User: What surface does this minibinder cover on its target, a TM2 domain-containing protein from unclassified Bacteroidales?

Target: MRPELVQSFIMRYGECFDSATVIDVQNKISELDDSKFGILMTMNLQKPTIMLLIAILLGWERFFLDDIALGVIKVLTCYGIGIWWLVDIFTVTQRTYRHNYEKFNETLMFCR

Starting binder: SPYKKMLKFHKDVMDFHIDLFKKIGGDFGKKMVEIMVDFHKAALKIAKEEIEKMKDELDEDELAFLEAIYAHAKEILKDLEEALKELN

Folding the sequences together gives this model.
């Protein structure tokens, strides 16, 4: 893929991946044909900073990260009396990176 | 808007938990509401600082969404403080 398309992808989605994963993503999309750019740019990834605020204010970030079963259990246990909520605040950024990388790999399967 | 429906459902869930702790009552019910109050106070303070730091980096829709969530959490805190007064 042309460097300017790779750069545009990274400008849009770079914050959605941790620094080591961004490098892997960049290498993988660089091997793709330019015709796959449109498909890649349709991804709905979650911004870690927005997920952090959802985790802090609502505690419902698991539903945005497709972790529905644990999200339901968390709510039904009254957020583990705050302990589960606190753990989730400290883990949400990494969980968001993992979610986004999984979505990228799913999208990449349609690009190969 | 799909996020407005989500926030309404979140409020219904929070109202359920508040009513549950009011029905339980006693020292346990009161303590649980106190924890929820303290939680939301801290969360609102942190979130206000974070939204302010990032607001020039957000588009208009993203900022409106975060401000709606913030206002929603303020409403939840108000309901929790009212419930705590009823339990005292």
């Amino acid at each position: 893929m042309r460097p300017e398309l790779v750069q545009s992808f990274i400008m849009r989605y770079g914050e959605c991946f941790d620094s080591a994963t961004v490098i892997d993503v960049q290498n993988k999309i660089s091997e793709l044909d330019d015709s796959k750019f449109g498909i890649l740019m349709t991804m709905n990834l979650q911004k870690p900073t927005i997920m952090l605020l959802i985790a802090i204010l609502l505690g419902w970030e698991r539903f945005f990260l497709d972790d529905i079963a644990l999200g339901v259990i968390k709510v039904l246990t009254c957020y583990g009396i705050g302990i589960w909520w606190l753990v989730d605040i400290f883990t949400v950024t990494q969980r968001t990176y993992r979610h986004n990388y999984e979505k990228f790999n799913e999208t990449l399967m349609f690009c190969r | 808007s799909p996020y407005k429906k989500m926030l309404k459902f979140h409020k219904d869930v929070m109202d359920f938990h508040i009513d549950l702790f009011k029905k339980i009552g006693g020292d346990f019910g009161k303590k649980m509401v106190e924890i929820m109050v303290d939680f939301h106070k801290a969360a609102l303070k942190i979130a206000k600082e974070e939204i302010e730091k990032m607001k020039d980096e957000l588009d208009e829709d993203e900022l409106a969404f975060l401000e709606a969530i913030y206002a929603h959490a303020k409403e939840i805190l108000k309901d929790l403080e009212e419930a705590l007064k009823e339990l005292n």

Model: Its three helices cover a mostly hydrophobic surface, including the target's helical Ile50, Leu53, Leu57, Leu58 and Trp60 and its loop residues Lys47, Cys78 and Ile81. Every structure, gain, loss and tie here is computed, not measured. Each step mutates the reference, the best binder so far.

User: What verdict would you give Met14→His? The methionine grazes target Tyr79.

Model: Favourable; predicted binding goes up, making this the reference. Histidine also only grazes that tyrosine, while binder Ile69 gains target Ile54. The local contacts don't explain the gain.

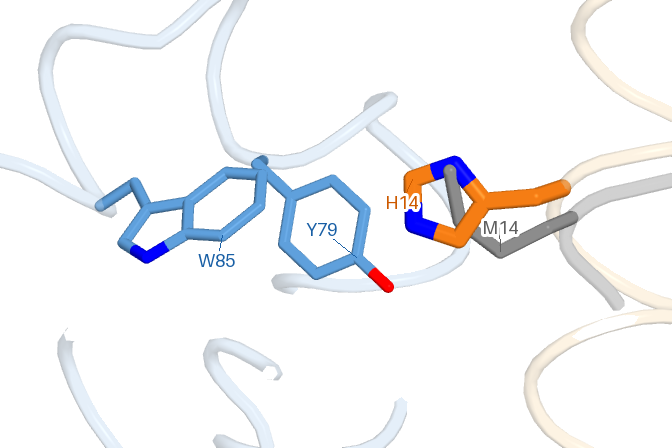
Met14→His near target Tyr79 and Trp85, with the old side chain gray, the new orange and target residues blue. Throughout, dashed lines are the polar contacts of just the one model drawn; the text follows the consensus of the predictions, so the two can differ.

User: Suppose His17→Phe is introduced. The histidine touches target Val75 and Cys78, hydrogen-bonding to the valine's backbone. What happens?

Model: Binding is predicted to weaken, so the reference stands. Phenylalanine keeps only target Cys78, and losing the hydrogen bond probably matters.

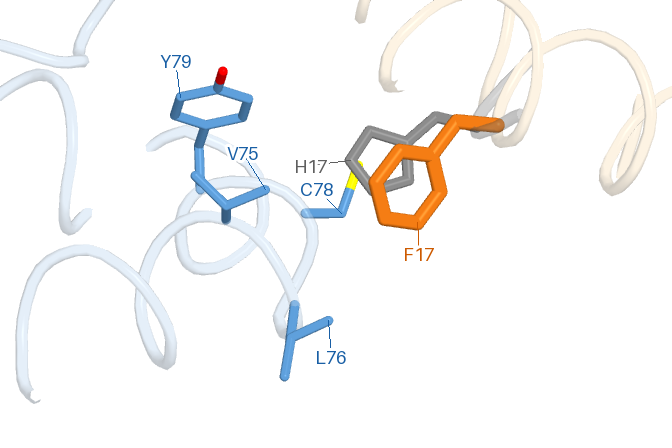
His17→Phe beside target Val75 and Cys78.

User: Could Val13→Tyr, Met32→Ile and Glu62→Asn cost some predicted grip? Valine touches target Trp60 and Val75, methionine target Ile81, and glutamate target Lys47 and Ile50.

Model: Yes, the predicted grip loosens greatly, and all are dropped. No reliable pose emerges, and no single mutation can be blamed.

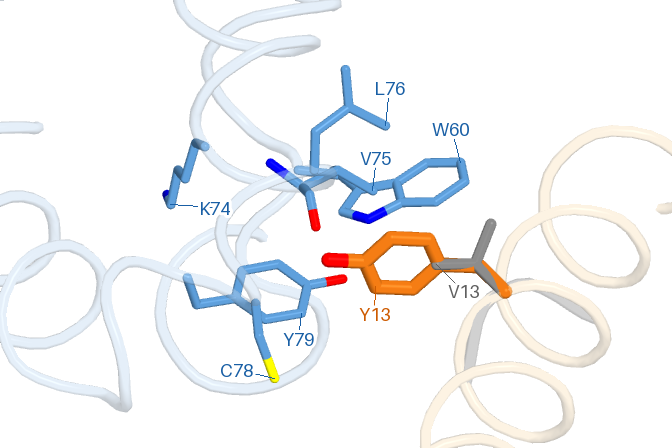
Val13→Tyr laid onto the earlier pose, near target Trp60 and Val75.

User: Is the Phe39→Tyr, Leu44→Lys and Glu62→Leu variant predicted to bind more tightly than the reference? The originals respectively touch target Trp85, graze target Leu57 and salt-bridge target Lys47.

Model: No, far less tightly in the prediction, with no dependable pose. Losing the salt bridge or placing charge near hydrophobic surface may contribute.

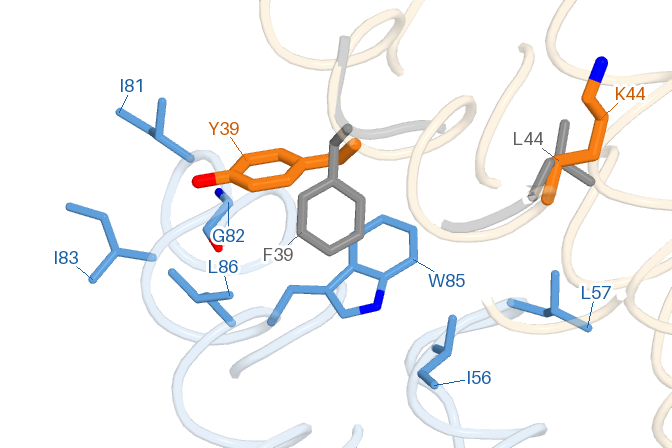
Phe39→Tyr and Leu44→Lys laid onto the earlier pose, near target Leu57 and Trp85.

User: How would you judge Glu62→Tyr alone, replacing that salt-bridging glutamate?

Model: Unfavourable; computed binding goes down. Tyrosine only brushes target Ile50, and the pose shifts, trading some first-helix contacts with target Trp60 and Phe64 for others. The charge pair probably helps position the binder.

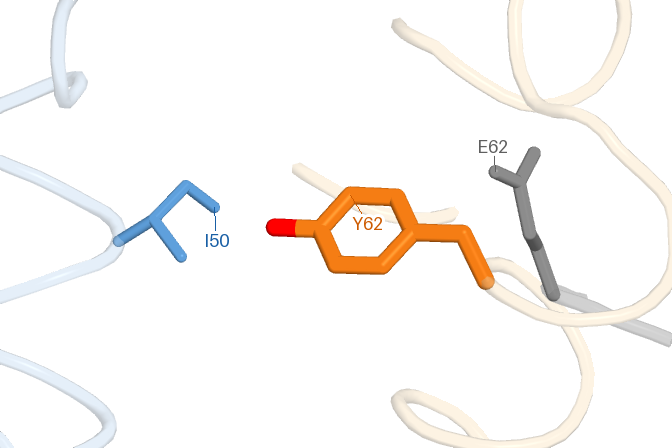
Glu62→Tyr near target Ile50, with the old binder laid onto the new pose.

User: What happens with Met6→Ser, where methionine rests against target Trp60 and Phe64?

Model: Predicted binding weakens sharply, and the binder cannot be placed confidently. Small, polar serine probably cannot cover those aromatic rings.

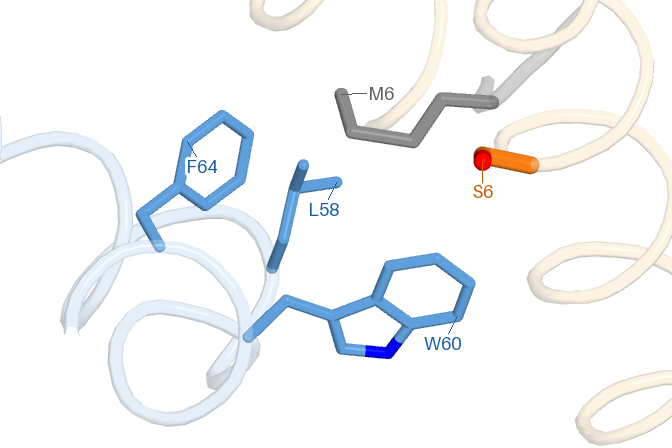
Met6→Ser beside target Leu58, Trp60 and Phe64.

User: Could His10→Tyr, Met32→Trp and Ala47→Asn cost grip in the prediction? Histidine touches target Trp60 and hydrogen-bonds to target Leu58's backbone; the others touch target Ile81 and Leu57, respectively.

Model: Yes, the modelled grip loosens greatly, leaving no trustworthy pose. All three side chains grow, so crowding is plausible.

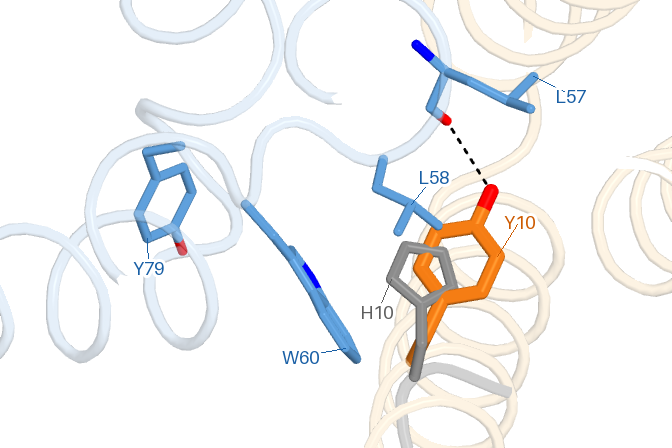
His10→Tyr near target Leu58 and Trp60.

User: Is the variant with Leu66→Ile and Ala73→Val expected to bind more tightly? These positions contact target Leu53 and Leu57, respectively.

Model: Yes, more tightly by prediction, and both join the reference. Those contacts persist and isoleucine adds target Ile50, suggesting a closer hydrophobic fit. Elsewhere, binder Ile35, Glu50 and Glu57 gain contacts, while binder Val13 and Met32 lose some and binder His10 loses its hydrogen bond.

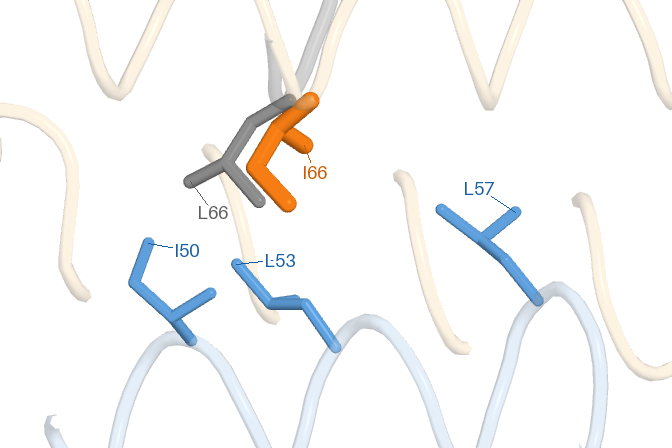
Leu66→Ile among target Ile50, Leu53 and Leu57.

User: What is your verdict on Ile35→His with Phe39→Tyr? Isoleucine touches target Ile81; phenylalanine now lacks a steady partner.

Model: Neutral; predicted binding is flat, so neither is kept. Histidine hydrogen-bonds to target Ile81's backbone, and tyrosine meets target Tyr79 and Trp85. The cost of burying polar groups may offset these contacts.

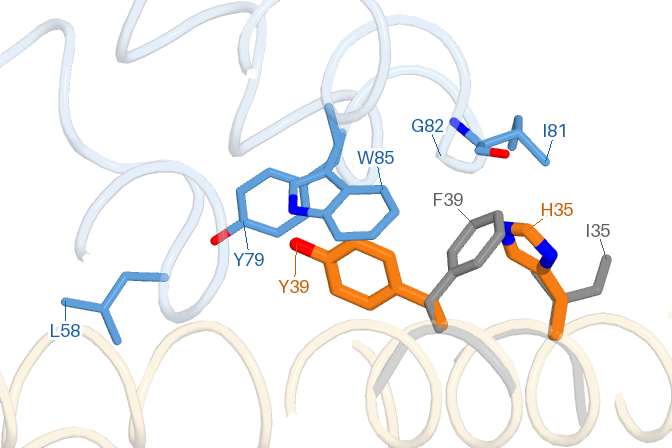
Phe39→Tyr and Ile35→His near target Tyr79, Ile81 and Trp85.

User: Suppose Met6→Phe and Val73→Gln go in. Methionine covers target Trp60 and Phe64, and valine meets target Leu57.

Model: Binding is expected to weaken greatly. Both keep their partners and add target Leu58, and glutamine hydrogen-bonds to target Leu57's backbone, but binder Leu7 loses target Leu58. A rigid ring or buried amide may fit poorly.

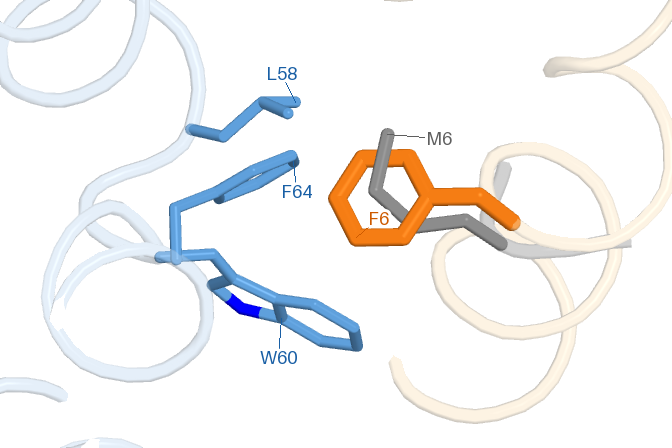
Met6→Phe beside target Leu58, Trp60 and Phe64.

User: Could Phe21→Met with Met32→Arg loosen the modelled hold? Phenylalanine touches target Cys78, and the original methionine skims target Ile81.

Model: Yes, the predicted hold loosens. Arginine reaches target Cys78, but binder Met21 makes no steady contact. A charged side chain may substitute poorly for aromatic packing.

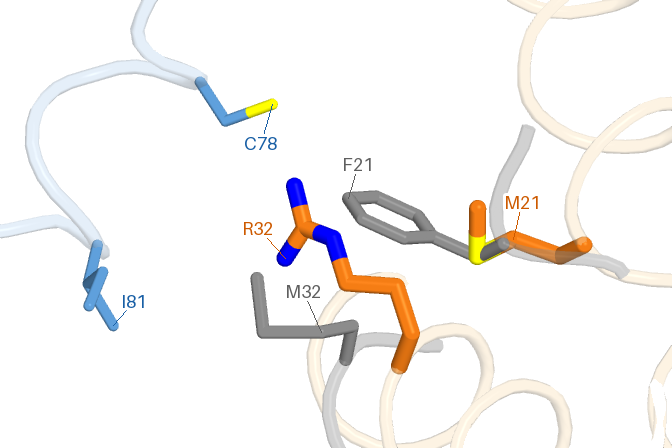
Met32→Arg and Phe21→Met near target Cys78 and Ile81.

User: Does combining Leu44→Phe, Ile46→Ser and Ile69→Met tighten predicted binding? In order, the originals graze target Leu57, touch target Ile56, and touch target Leu57 and Leu58.

Model: No, computed binding is far weaker. Methionine adds target Ile54, but phenylalanine finds no steady partner and serine scarcely reaches target Ile56, which binder Glu50 also loses. Uncovering that isoleucine may contribute.

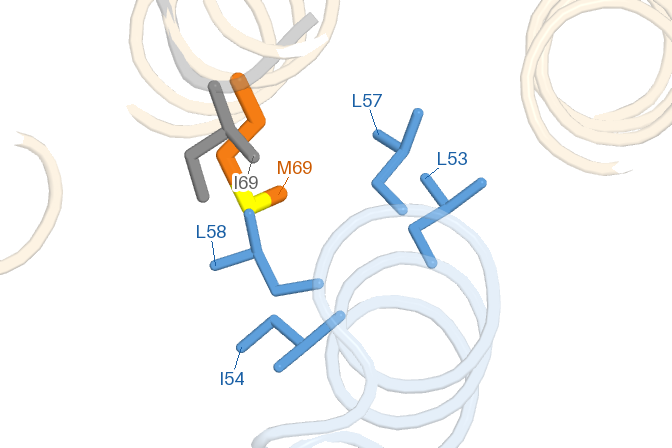
Ile69→Met among target Ile54, Leu57 and Leu58.

User: How do you rate Phe9→Ile with Ile66→Leu? Position 9 touches target Trp60, and position 66 target Ile50 and Leu53.

Model: Neutral; modelled binding is level, and the reference stays. Position 9 keeps its partner, while leucine loses target Ile50. That contact may be dispensable, or the mutations may offset each other.

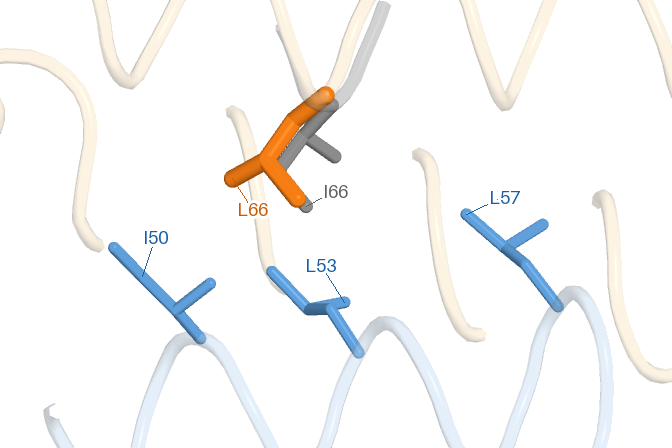
Ile66→Leu among target Ile50, Leu53 and Leu57.

User: What would Leu58→His with Ile69→Val do? This binder loop leucine touches target Ile50; the isoleucine touches target Leu57 and Leu58.

Model: Predicted binding weakens. Both keep their partners and histidine hydrogen-bonds to target Thr49, but binder Glu50, Glu57 and Glu62 lose contacts, which may outweigh the new bond.

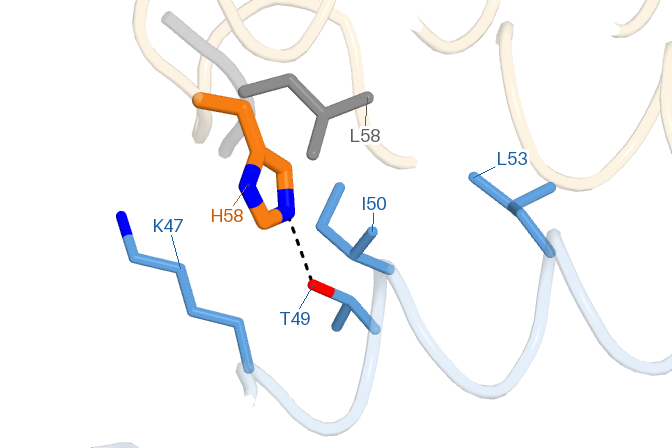
Binder Leu58→His near target Lys47, Thr49 and Ile50.

User: Could Phe21→Ile with Leu44→Pro cost some computed grip? Phenylalanine lies against target Cys78, and leucine brushes target Leu57.

Model: Yes, the expected grip loosens drastically, with no reliable pose. Proline may disrupt the second helix, though its effect isn't isolated.

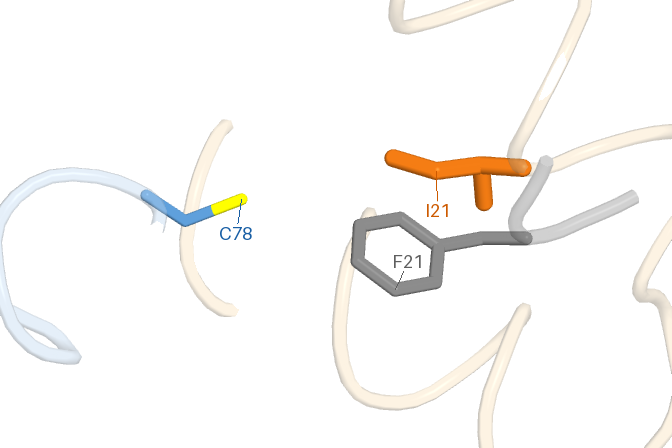
Phe21→Ile beside target Cys78.

User: Is the variant with Phe9→Tyr and Leu44→Phe predicted to bind more tightly? The first position contacts target Trp60; the second skims target Leu57.

Model: No, about as tightly by prediction, so neither is retained. Tyrosine keeps target Trp60, and binder Phe44 has no steady partner. This suggests Leu44→Phe alone doesn't explain the loss in its earlier triple.

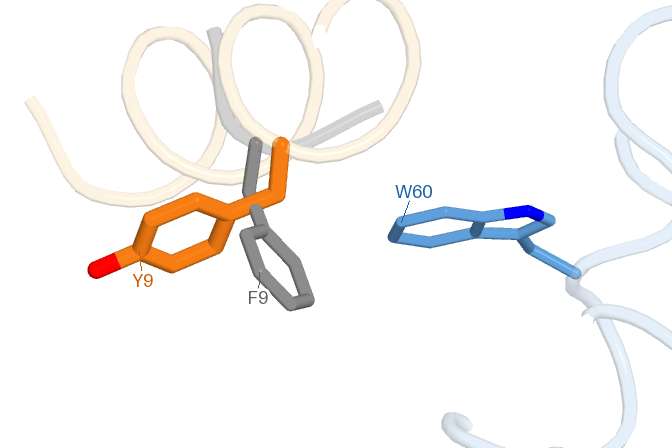
Phe9→Tyr beside target Trp60.

User: What verdict would you give Phe39→Met with Glu60→Lys? Neither original steadily contacts the target.

Model: Favourable; predicted binding rises, and both enter the reference. Methionine meets target Tyr79, Gly82 and Trp85, and binder Met32, Met36 and Ala43 gain contacts. Its flexibility may suit this patch, though lysine, still without a partner, could contribute through charge.

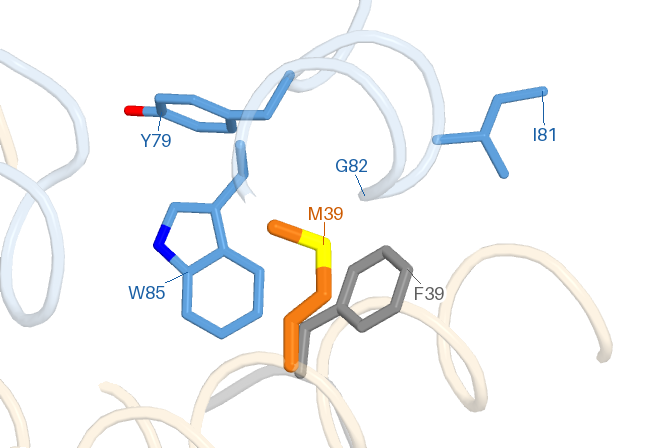
Phe39→Met among target Tyr79, Gly82 and Trp85.

User: Suppose His17→Phe returns alongside Leu80→Ala. Histidine now touches only target Cys78, and leucine has no steady contact.

Model: Little change is predicted, and the reference holds. Phenylalanine touches target Leu76 and Cys78, and alanine finds no partner. Histidine here has no hydrogen bond to lose, which may explain the milder result.

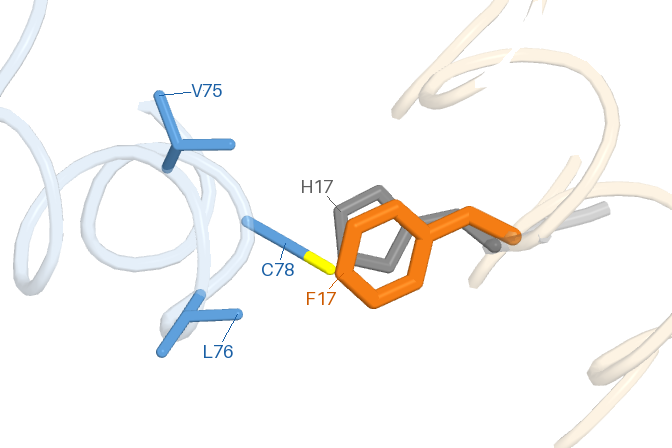
His17→Phe near target Val75, Leu76 and Cys78.

User: Could Phe9→Ala, Ala47→Gly and Leu58→Phe cost some modelled grip? The originals touch target Trp60, Leu57 and Ile50, respectively.

Model: No, the predicted grip tightens, and this becomes the reference. Alanine retains target Trp60, glycine makes only glancing contacts, and phenylalanine spreads across target Lys47, Thr49, Ile50 and Leu53. That coverage may outweigh lost second-helix contacts, but no mutation is isolated.

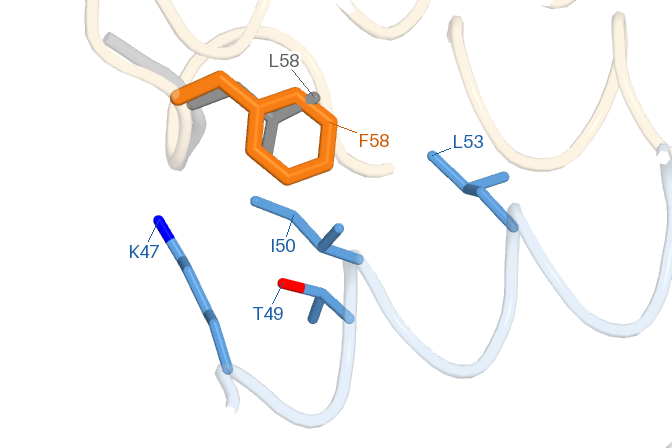
Binder Leu58→Phe among target Lys47, Thr49, Ile50 and Leu53.

User: Which design is best overall?

Model: That latest reference, with a confidently modelled interface and far better predicted binding than the start. It carries Phe9→Ala, Met14→His, Phe39→Met, Ala47→Gly, Leu58→Phe, Glu60→Lys, Leu66→Ile and Ala73→Val.

Final binder: SPYKKMLKAHKDVHDFHIDLFKKIGGDFGKKMVEIMVDMHKAALKIGKEEIEKMKDEFDKDELAFIEAIYAHVKEILKDLEEALKELN

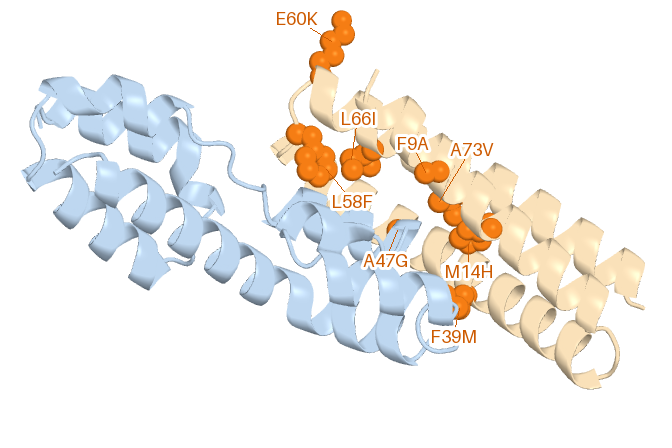
The final complex, with the target pale blue, the binder pale orange and side chains differing from the start as orange spheres.

User: What does this target want from a binder?

Model: The predictions favor broad hydrophobic coverage: binder Met6 on target Trp60 and Phe64, binder Phe21 on target Cys78, and aliphatic side chains at binder positions 46, 66, 69 and 73 along the target's Ile50 to Leu58 stretch. They also favor histidine at binder position 14, flexible methionine at 39, phenylalanine at 58, and glutamate at 62 paired with target Lys47. Binder position 9 tolerates several sizes. Apart from positions 6, 14 and 62, these preferences rest on combined mutations.

The predictions disfavor serine at hydrophobic contacts, losing the salt bridge and, probably, proline within a helix. Extra hydrogen bonds do not reliably improve predicted binding on this surface.